# Varying an antibody Fv against the toxin CcdB

The target is CcdB from Azospirillaceae, the toxin of a bacterial toxin-antitoxin pair. The binder, an antibody Fv, faces a site made of a hydrophobic patch and two exposed loops.

Target sequence: MRHLDVCINPDAAGSPDHPVPYLLVVQGDHVEVATSRVVIPLARLHPGSPVARELTPVVEVAGERLVVMSPLIAGIPVRDIGPAVASLTERHSEIRRAIDVLTGDF

Starting Fv: VH: EVQLVQSGAEVKKPGESLKISCKGSGYIFIWSDIGWVRQMPGKGLEWMGIINNGNSDTRYSPSFQGQVTISADKSITTAYLQWSSLKASDTAMYYCARLLPFPPLLIQHWGQGTLVTVSS VL: DIVMTQTPLSSPVTLGQPASISCRSSQSVVDEFGVNYLYWLQQRPGQPPRLLIYEASNRKSGVPDRFSGSGAGTDFTLKISRVEAEDVGVYYCMQALQFPYTFGGGTKVEIK

Predicted structure:
């Protein structure tokens, strides 16, 4: 799995009701950690979703609109991350900006 | 496959302590709440409390505050329900349930239940 | 605490006929975004509860389409359009707007 890969959340596999169908890998490809990855959950859009232009942007994966839940960024074991099914490399600047806002951008 | 496996049935006497467990597998434990639900014999369901496994924030229903302790061990993905001194009125079926902290609040999975019998 | 009141307490139903269960809350279970935090659960004999309906009207995946939920605010209904033998059990409504989450008293559905 690589930077900005959109991976299946195994907890959501086969369940259209699950609020978090995917995990976004935000760990840089140059980071040599074998056992974990830093990810952000991609959550289904809901009336109460925290949608902020920069912190929690909306993206589209497989025709579905999803919220980048940046405040829930976490390092998780690789075994808890499903296969990559898409990439958000075309949205790189927005994802980078969300992380900058999260981590104390001035 | 997501599973919640609870510890086995217990037969206890009043005044004894007890700790029952709910072991989760197949999901990201730190992004889940585990709740405990009591069902007294022939009665309905009642929430006892909830623990957020990510930060260990615990909330108790008012009637259970001070009566039980809810805890979790992230290293083995297990939540616990504990009494320091059981009463006969604690005889019930106890279920753990997994709640997602994301909207919508979805109770995805339930444990099989742990029957606790407290009698002299 | 939000009190949830279910009626009827018992619903004996002829196989293949409809059943209707009412749930009322002591105060609104709608959040500021218009979401009804109202859930329907089924407990078959000897089994743990399972979720049928979330947010008042959304059927959980894998739940048969004979189950439907409706209502808003304080008044909610679960309907089973054609009761089957496997539908025997106790049905609970639950609010999750505010903790403690609270259940209705349950409605026992039986085949007569």
């Amino acid at each position: 799995m690589r930077h900005l890969d959109v991976c299946i959340n195994p907890d959501a596999a086969g369940s259209p009701d699950h609020p978090v169908p995917y995990l976004l890998v935000v760990q840089g490809d140059h980071v040599e950690v074998a056992t974990s990855r830093v990810v952000i959950p991609l959550a289904r859009l809901h009336p109460g979703s925290p949608v902020a232009r920069e912190l929690t942007p909306v993206v589209e994966v497989a025709g579905e609109r999803l919220v980048v839940m940046s405040p829930l960024i976490a390092g998780i074991p690789v075994r808890d991350i499903g296969p990559a099914v898409a990439s958000l490399t075309e949205r790189h600047s927005e994802i980078r900006r969300a992380i900058d806002v999260l981590t104390g951008d001035f | 496959e997501v599973q919640l496996v609870q510890s086995g049935a217990e037969v206890k006497k009043p005044g004894e302590s007890l700790k029952i467990s709910c072991k989760g597998s197949g999901y990201i434990f730190i992004w889940s709440d585990i709740g405990w639900v009591r069902q007294m014999p022939g009665k309905g369901l009642e929430w006892m409390g909830i623990i957020n496994n990510g930060n260990s924030d615990t909330r108790y229903s008012p009637s259970f505050q001070g009566q039980v302790t809810i805890s979790a061990d992230k290293s083995i993905t297990t939540a616990y329900l504990q009494w320091s001194s059981l009463k006969a009125s604690d005889t019930a079926m106890y279920y753990c349930a997994r709640l997602l902290p994301f909207p919508p609040l979805l109770i995805q999975h339930w444990g099989q239940g742990t029957l606790v019998t407290v009698s002299s | 605490d939000i009190v949830m009141t279910q009626t009827p307490l018992s619903s004996p139903v002829t196989l293949g006929q409809p059943a209707s269960i009412s749930c009322r809350s002591s105060q609104s279970v709608v959040d500021e975004f218009g979401v009804n935090y109202l859930y329907w659960l089924q407990q078959r004999p000897g089994q743990p509860p399972r979720l049928l309906i979330y947010e008042a009207s959304n059927r959980k995946s894998g739940v048969p389409d004979r189950f439907s939920g409706s209502g808003a605010g304080t008044d909610f209904t679960l309907k089973i359009s054609r009761v089957e033998a496997e539908d025997v059990g106790v049905y609970y409504c639950m609010q999750a707007l505010q903790f403690p989450y609270t259940f209705g008293g349950g409605t026992k559905v039986e085949i007569k």

Numbering runs sequentially along each chain. Binder residues are marked VH or VL, and unmarked residues belong to CcdB. All structures and outcomes here are computed predictions, untested by experiment.

In the starting model, VH I28, W31 and F102 cover the patch, which includes the target's V20, L23, P41, M69, L72 and I76. CDR-H3 and the light chain meet the two loops, one around D17 and the other around H46. Each round mutates the baseline, the best design so far, and is compared with it.

1. Binding with VH F102V, VH P104H and VL E55H is predicted to worsen sharply. In the baseline, VH F102 of CDR-H3 nestles among P19, V20, P41, M69 and L72, while VH P104 touches H46 and VL E55 hydrogen-bonds to it. The variant cannot be placed reliably. Valine may be too short to replace the ring, but any of the mutations could contribute. The baseline stays.

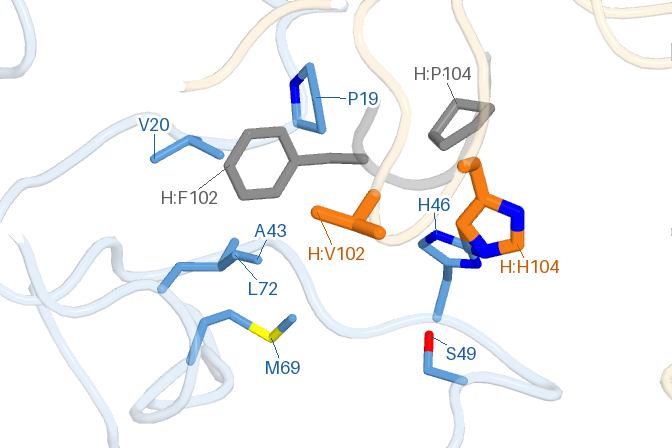
VH F102V and VH P104H near the target's V20, H46, M69 and L72, with old side chains gray, new ones orange and target residues blue. Throughout, dashed lines are the polar contacts of just the one model drawn; the text goes by what most predictions agree on, which may be fewer bonds.

2. Given VH F102I, VL F33T and VL E55A, the Fv is expected to bind CcdB far less readily. The mutations remove an aromatic ring from the patch, another from beside P47 and G48, and a hydrogen-bond partner of H46. No dependable complex emerges, so the new contacts are unknown. None of the mutations is kept.

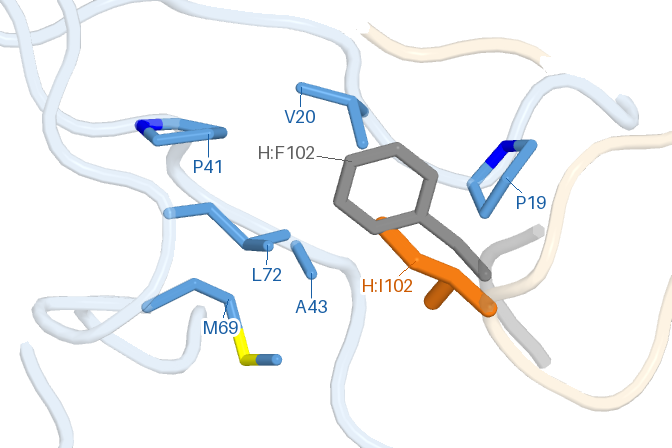
VH F102I among the target's P19, V20, P41, M69 and L72.

3. The predicted effect of VL S61W on binding is positive. In CDR-L2, tryptophan preserves serine's contact with P16 and the backbone hydrogen bond to D17, although the side-chain bonds to D17 from VL S61 and VL Y54 disappear. A broad ring may cover the proline well enough to outweigh those losses. This variant becomes the baseline.

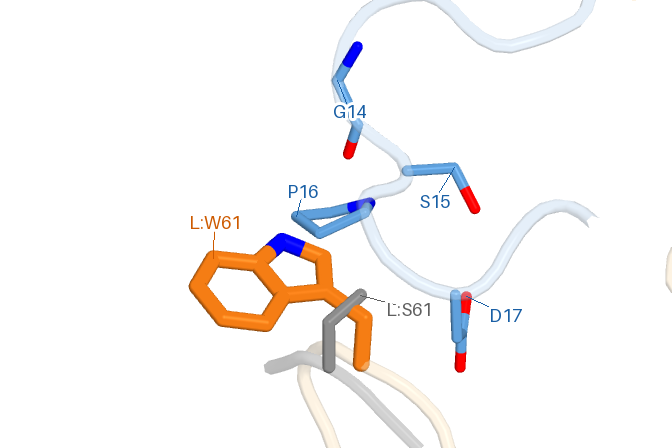
VL S61W beside the target's G14, S15, P16 and D17.

4. Modelled binding with VH L100N, VH Q108H and VL F33E worsens. In CDR-H3, VH L100 rests against H18 and P19, whereas asparagine reaches only P19. VL E33 keeps P47 but loses G48, and VH F102 slips off P41. VH H108 gains contact with H18 and P19, apparently too little to offset the loss of nonpolar surface. The baseline is unchanged.

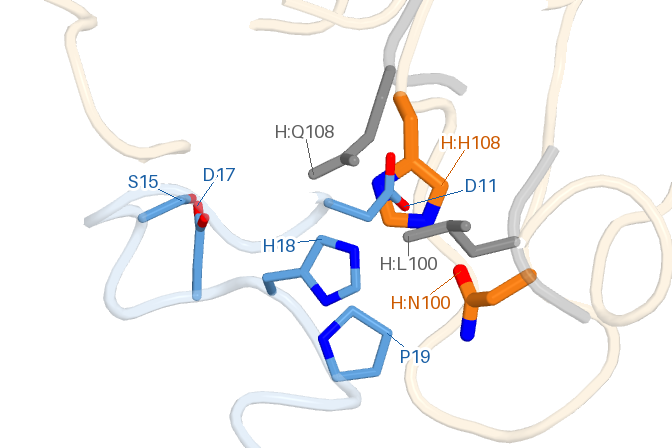
VH L100N and VH Q108H near the target's S15, H18 and P19.

5. Carrying VH P103G, VL F33Y and VL W61S, the Fv is predicted to bind much less readily. Glycine only grazes H46, where proline sat firmly, and VH F102 loses P41 and M69, which suggests a loosened CDR-H3. VL Y33 retains P47 and G48, while serine regains its side-chain bond to D17 but reverses the mutation from round 3. The variant is dropped.

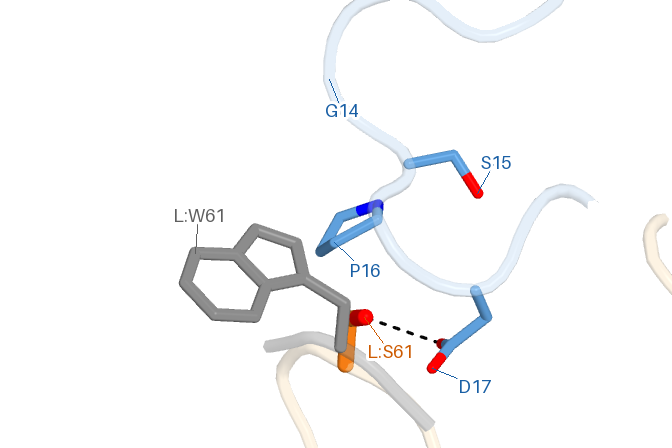
VL W61S next to the target's P16 and D17.

6. The computed effect of VH I28T, VL F33Y and VL W61S on binding is negative. In CDR-H1, isoleucine lies against L23 and I76, while the smaller, more polar threonine scarcely reaches I76. The VL mutations behave as in round 5, so the steeper fall there suggests that VH P103G costs more than VH I28T. The baseline stands.

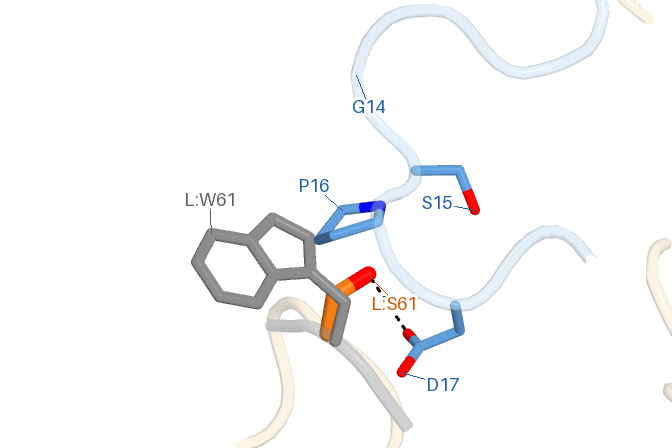
VL W61S along the target loop from G14 to D17.

7. Binding with VL Y37A is predicted to hold. This CDR-L1 tyrosine only brushes H46, and alanine makes no lasting contact. VL V35 also lets go of H46. The ring seems to contribute little in this baseline, but removing it brings no advantage, so tyrosine stays.

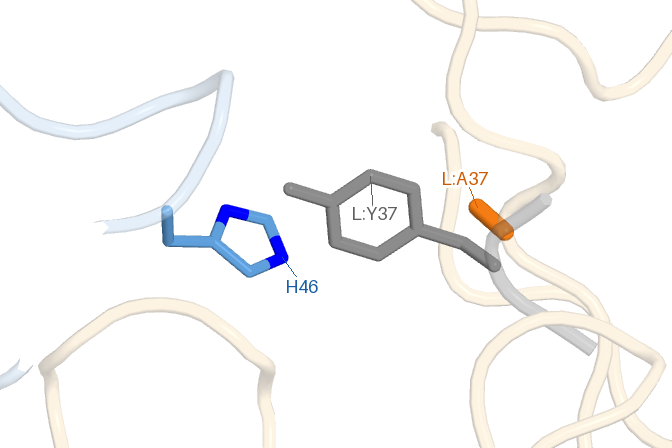
VL Y37A near the target's H46.

8. With VH W31L, VH P103N and VL F33W, the Fv is expected to bind far less readily. VH W31 of CDR-H1 spans L23, P41, L72 and A74 and hydrogen-bonds to the L72 backbone. Leucine has neither that breadth nor a side-chain donor. However, the other mutations alter residues facing the H46 loop, and the variant has no trustworthy placement, so the cause is unresolved. The variant is set aside.

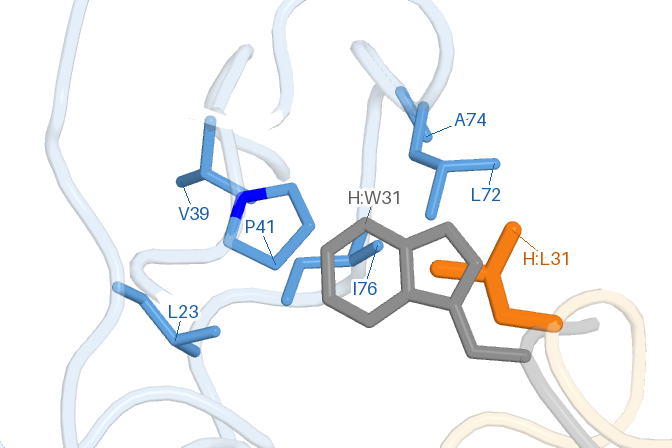
VH W31L, with the variant overlaid on the baseline's pose, near the target's L23, P41, L72 and A74.

9. The predicted effect of VH L106V on binding is neutral. This CDR-H3 leucine only skims D17, H18 and P19, and the shorter valine has no persistent contact. Such a marginal position probably has little to lose. Leucine is retained.

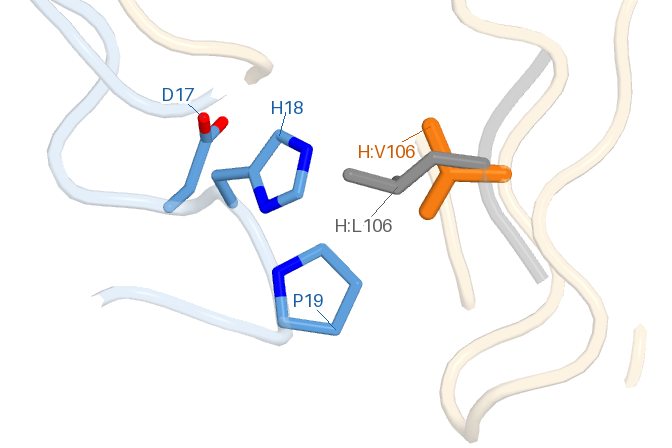
VH L106V beside the target's D17, H18 and P19.

10. Modelled binding with VH Q108D, VL W61T and VL Y101W improves. Threonine stays against P16 and adds a side-chain hydrogen bond to D17, which also regains its bond from VL Y54 and forms a salt bridge with VL K60. This polar network may outweigh packing lost at P41, H46 and A74. Neither VH D108 nor VL W101 steadily touches CcdB, though either could act indirectly. All three mutations enter the baseline.

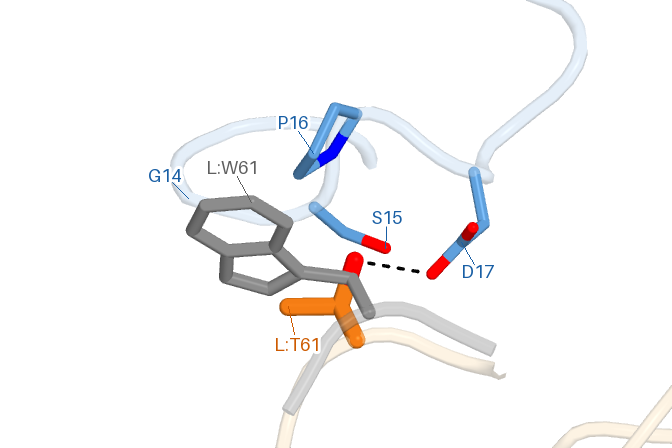
VL W61T beside the target's P16 and D17.

11. Bearing VH P103Y, VL E55Y and VL T61H, the Fv is predicted to bind more readily. Where proline met only H46, VH Y103 lies along R44, L45, H46 and P47. VL Y55 no longer engages H46, but VL D31 and VL Y37 now hydrogen-bond to it. VL H61 keeps P16 and the backbone bond to D17, losing the side-chain bond. Wider coverage of the H46 loop plausibly explains the gain, although no mutation is isolated. All three are carried forward.

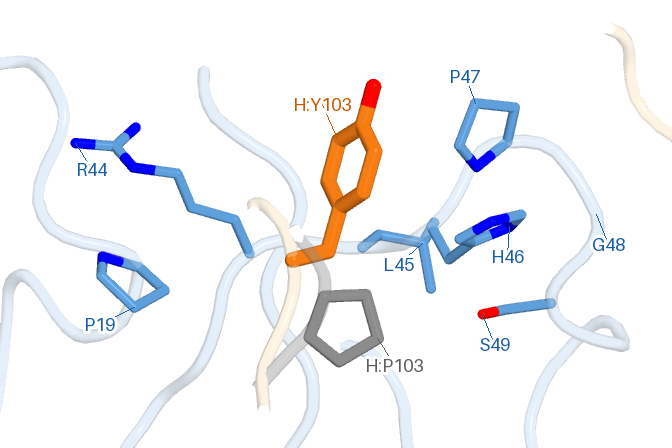
VH P103Y along the target's R44, L45, H46 and P47.

12. The expected effect of VH Y103L, VL F33Y and VL V35Y on binding is negative. Leucine touches H46 and G48 but leaves R44, L45 and P47. The new CDR-L1 tyrosines contact the same loop, yet VL D31 and VL Y37 lose their bonds to H46. Extra bulk on VL seems a poor substitute for the previous arrangement, which remains the baseline.

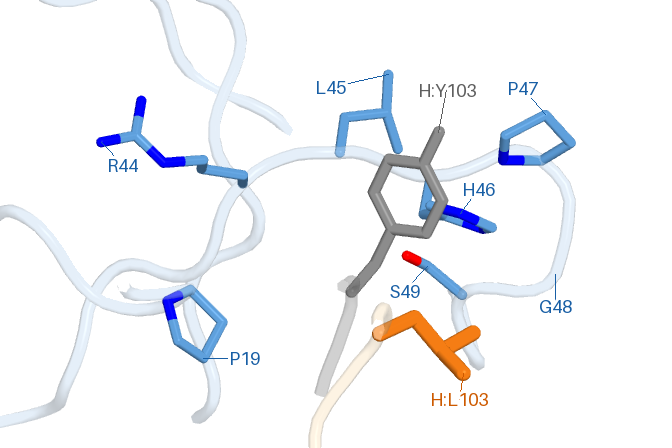
VH Y103L beside the target loop from R44 to S49.

13. Binding with VH F102M, VL D31Q and VL Y37H is computed to worsen greatly. Flexible methionine replaces the rigid ring seated among P19, V20, A43, M69 and L72, while the hydrogen-bond partners of H46 change too. Either disturbance could matter, and without a credible bound structure the contacts cannot decide between them. The baseline stays.

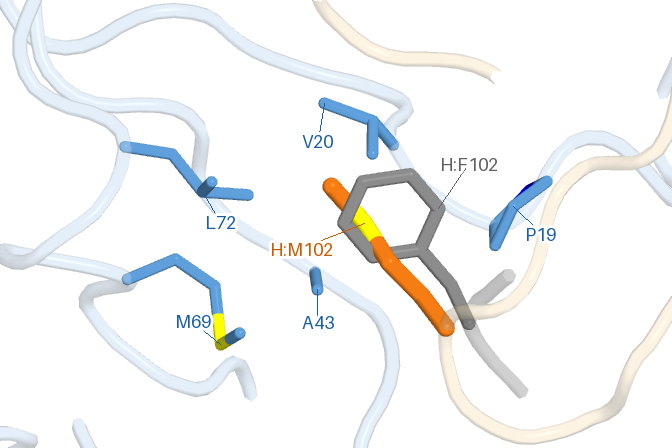
VH F102M among the target's P19, V20, A43, M69 and L72.

14. With VL F33Y alone, the Fv is predicted to bind about as before. Either ring lies against H46 and G48, and the added hydroxyl finds no partner on CcdB. VL Y37 loses its bond to H46 at no evident cost. This hints that the declines in rounds 5, 6 and 12 arise from the accompanying mutations. Phenylalanine is kept.

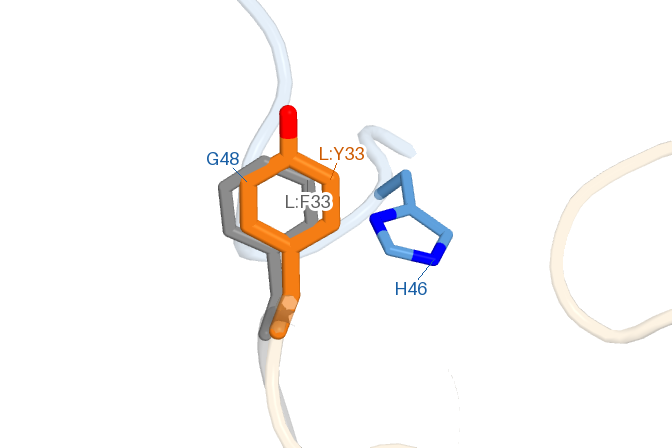
VL F33Y next to the target's H46 and G48.

15. The modelled effect of VH L100K, VL D31L and VL V35L on binding is strongly negative. Lysine puts a charge where leucine met H18 and P19, VL L31 cannot reproduce aspartate's hydrogen bond to H46, and VL L35 enlarges a residue that touched P47. Mismatched polarity is a reasonable guess, but the variant's placement is too uncertain to confirm it. Nothing is carried forward.

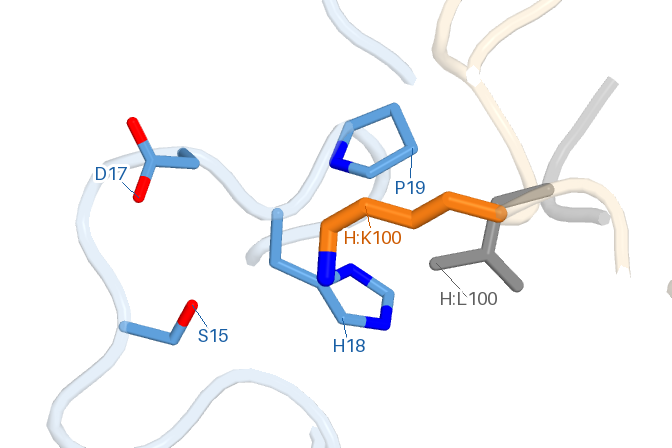
VH L100K, with the variant overlaid on the baseline's pose, near the target's D17, H18 and P19.

16. Predicted binding with VH W31Y, VH L106I and VL Y54H worsens. VH Y31 preserves P41, L72 and the bond to the L72 backbone, but trades L23 and V39 for I76. At D17, VH I106 makes only glancing contact, and the framework residue VL H54 lacks tyrosine's hydrogen bond. VH Y103 also shifts off L45 and P47. The cost may be spread across the interface, and the baseline is retained.

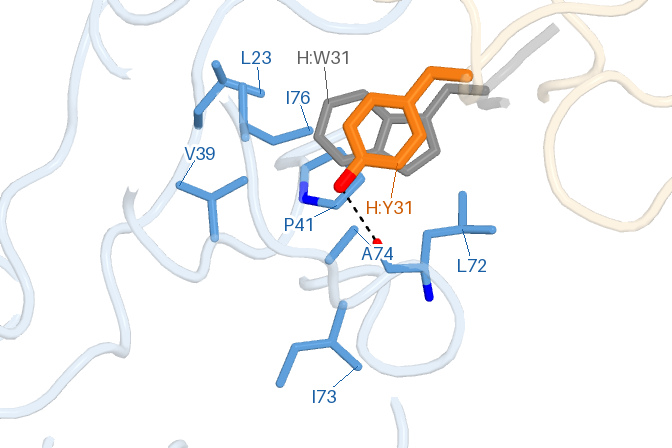
VH W31Y near the target's L23, V39, P41, L72 and I76.

17. Given VH Y103G, VL F33Y and VL H61S, the Fv is expected to bind far less readily. Glycine gives up the stretch from R44 to P47, apart from a faint touch on H46, and VL D31 and VL Y37 lose their bonds to that histidine. VL Y33 moves from H46 to P47, and serine restores a side-chain bond to D17. As in round 5, glycine is the likeliest cause, though serine may share the cost. The baseline stands.

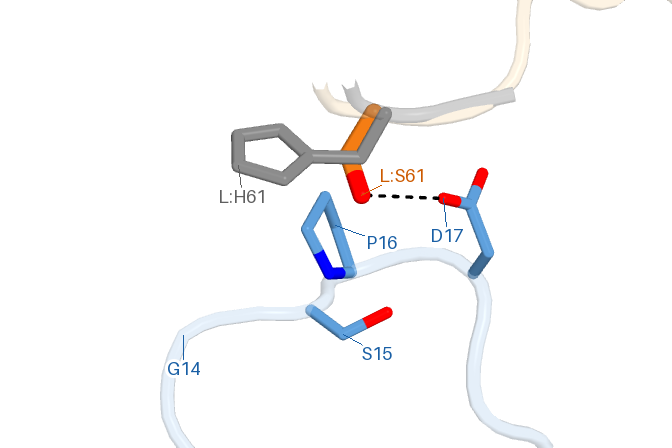
VL H61S beside the target's P16 and D17.

The best design is the variant from round 11, whose predicted binding is far better than the start's and whose interface is modelled with confidence. It differs from the start by VH P103Y, VH Q108D, VL E55Y, VL S61H and VL Y101W.

Final Fv: VH: EVQLVQSGAEVKKPGESLKISCKGSGYIFIWSDIGWVRQMPGKGLEWMGIINNGNSDTRYSPSFQGQVTISADKSITTAYLQWSSLKASDTAMYYCARLLPFYPLLIDHWGQGTLVTVSS VL: DIVMTQTPLSSPVTLGQPASISCRSSQSVVDEFGVNYLYWLQQRPGQPPRLLIYYASNRKHGVPDRFSGSGAGTDFTLKISRVEAEDVGVYYCMQALQFPWTFGGGTKVEIK

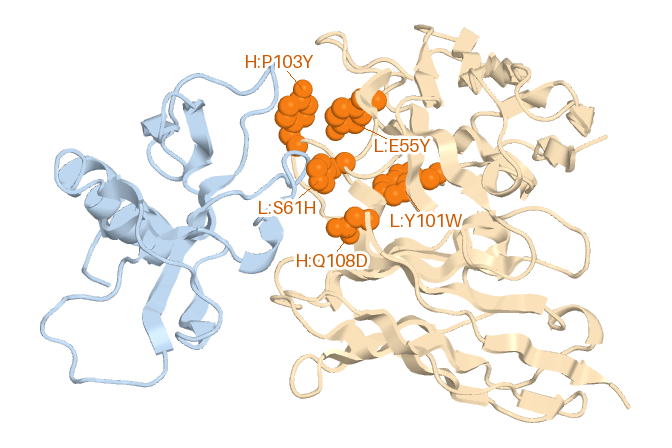
The whole final complex, with CcdB pale blue, the Fv pale orange and side chains that differ from the start as orange spheres.

On the hydrophobic patch, the predictions favor large aromatic side chains: tryptophan at VH 31, which also bonds to the L72 backbone, and phenylalanine at VH 102. Aliphatic residues suit the flanks, with VH I28 against I76 and VH L100 against H18 and P19. Every variant replacing one of these fares worse, although always alongside other mutations. VH R98 forms a salt bridge with D11, but its importance is untested.

At the H46 loop, they favor tyrosine at VH 103 to cover R44 through P47, with a polar partner for H46 such as VL D31. Either phenylalanine or tyrosine serves at VL 33. At the D17 loop, they favor a hydrogen-bonding tyrosine at VL 54 and a residue larger than serine at VL 61 that rests on P16 and keeps the backbone bond to D17. Tryptophan, threonine and histidine all appear there in improved designs, but only tryptophan is tested alone.

The predictions weigh against glycine at VH 103, non-aromatic residues at VH 31 or VH 102, and polar or charged residues at VH 28 or VH 100. Trimming side chains that only skim CcdB makes little difference to expected binding.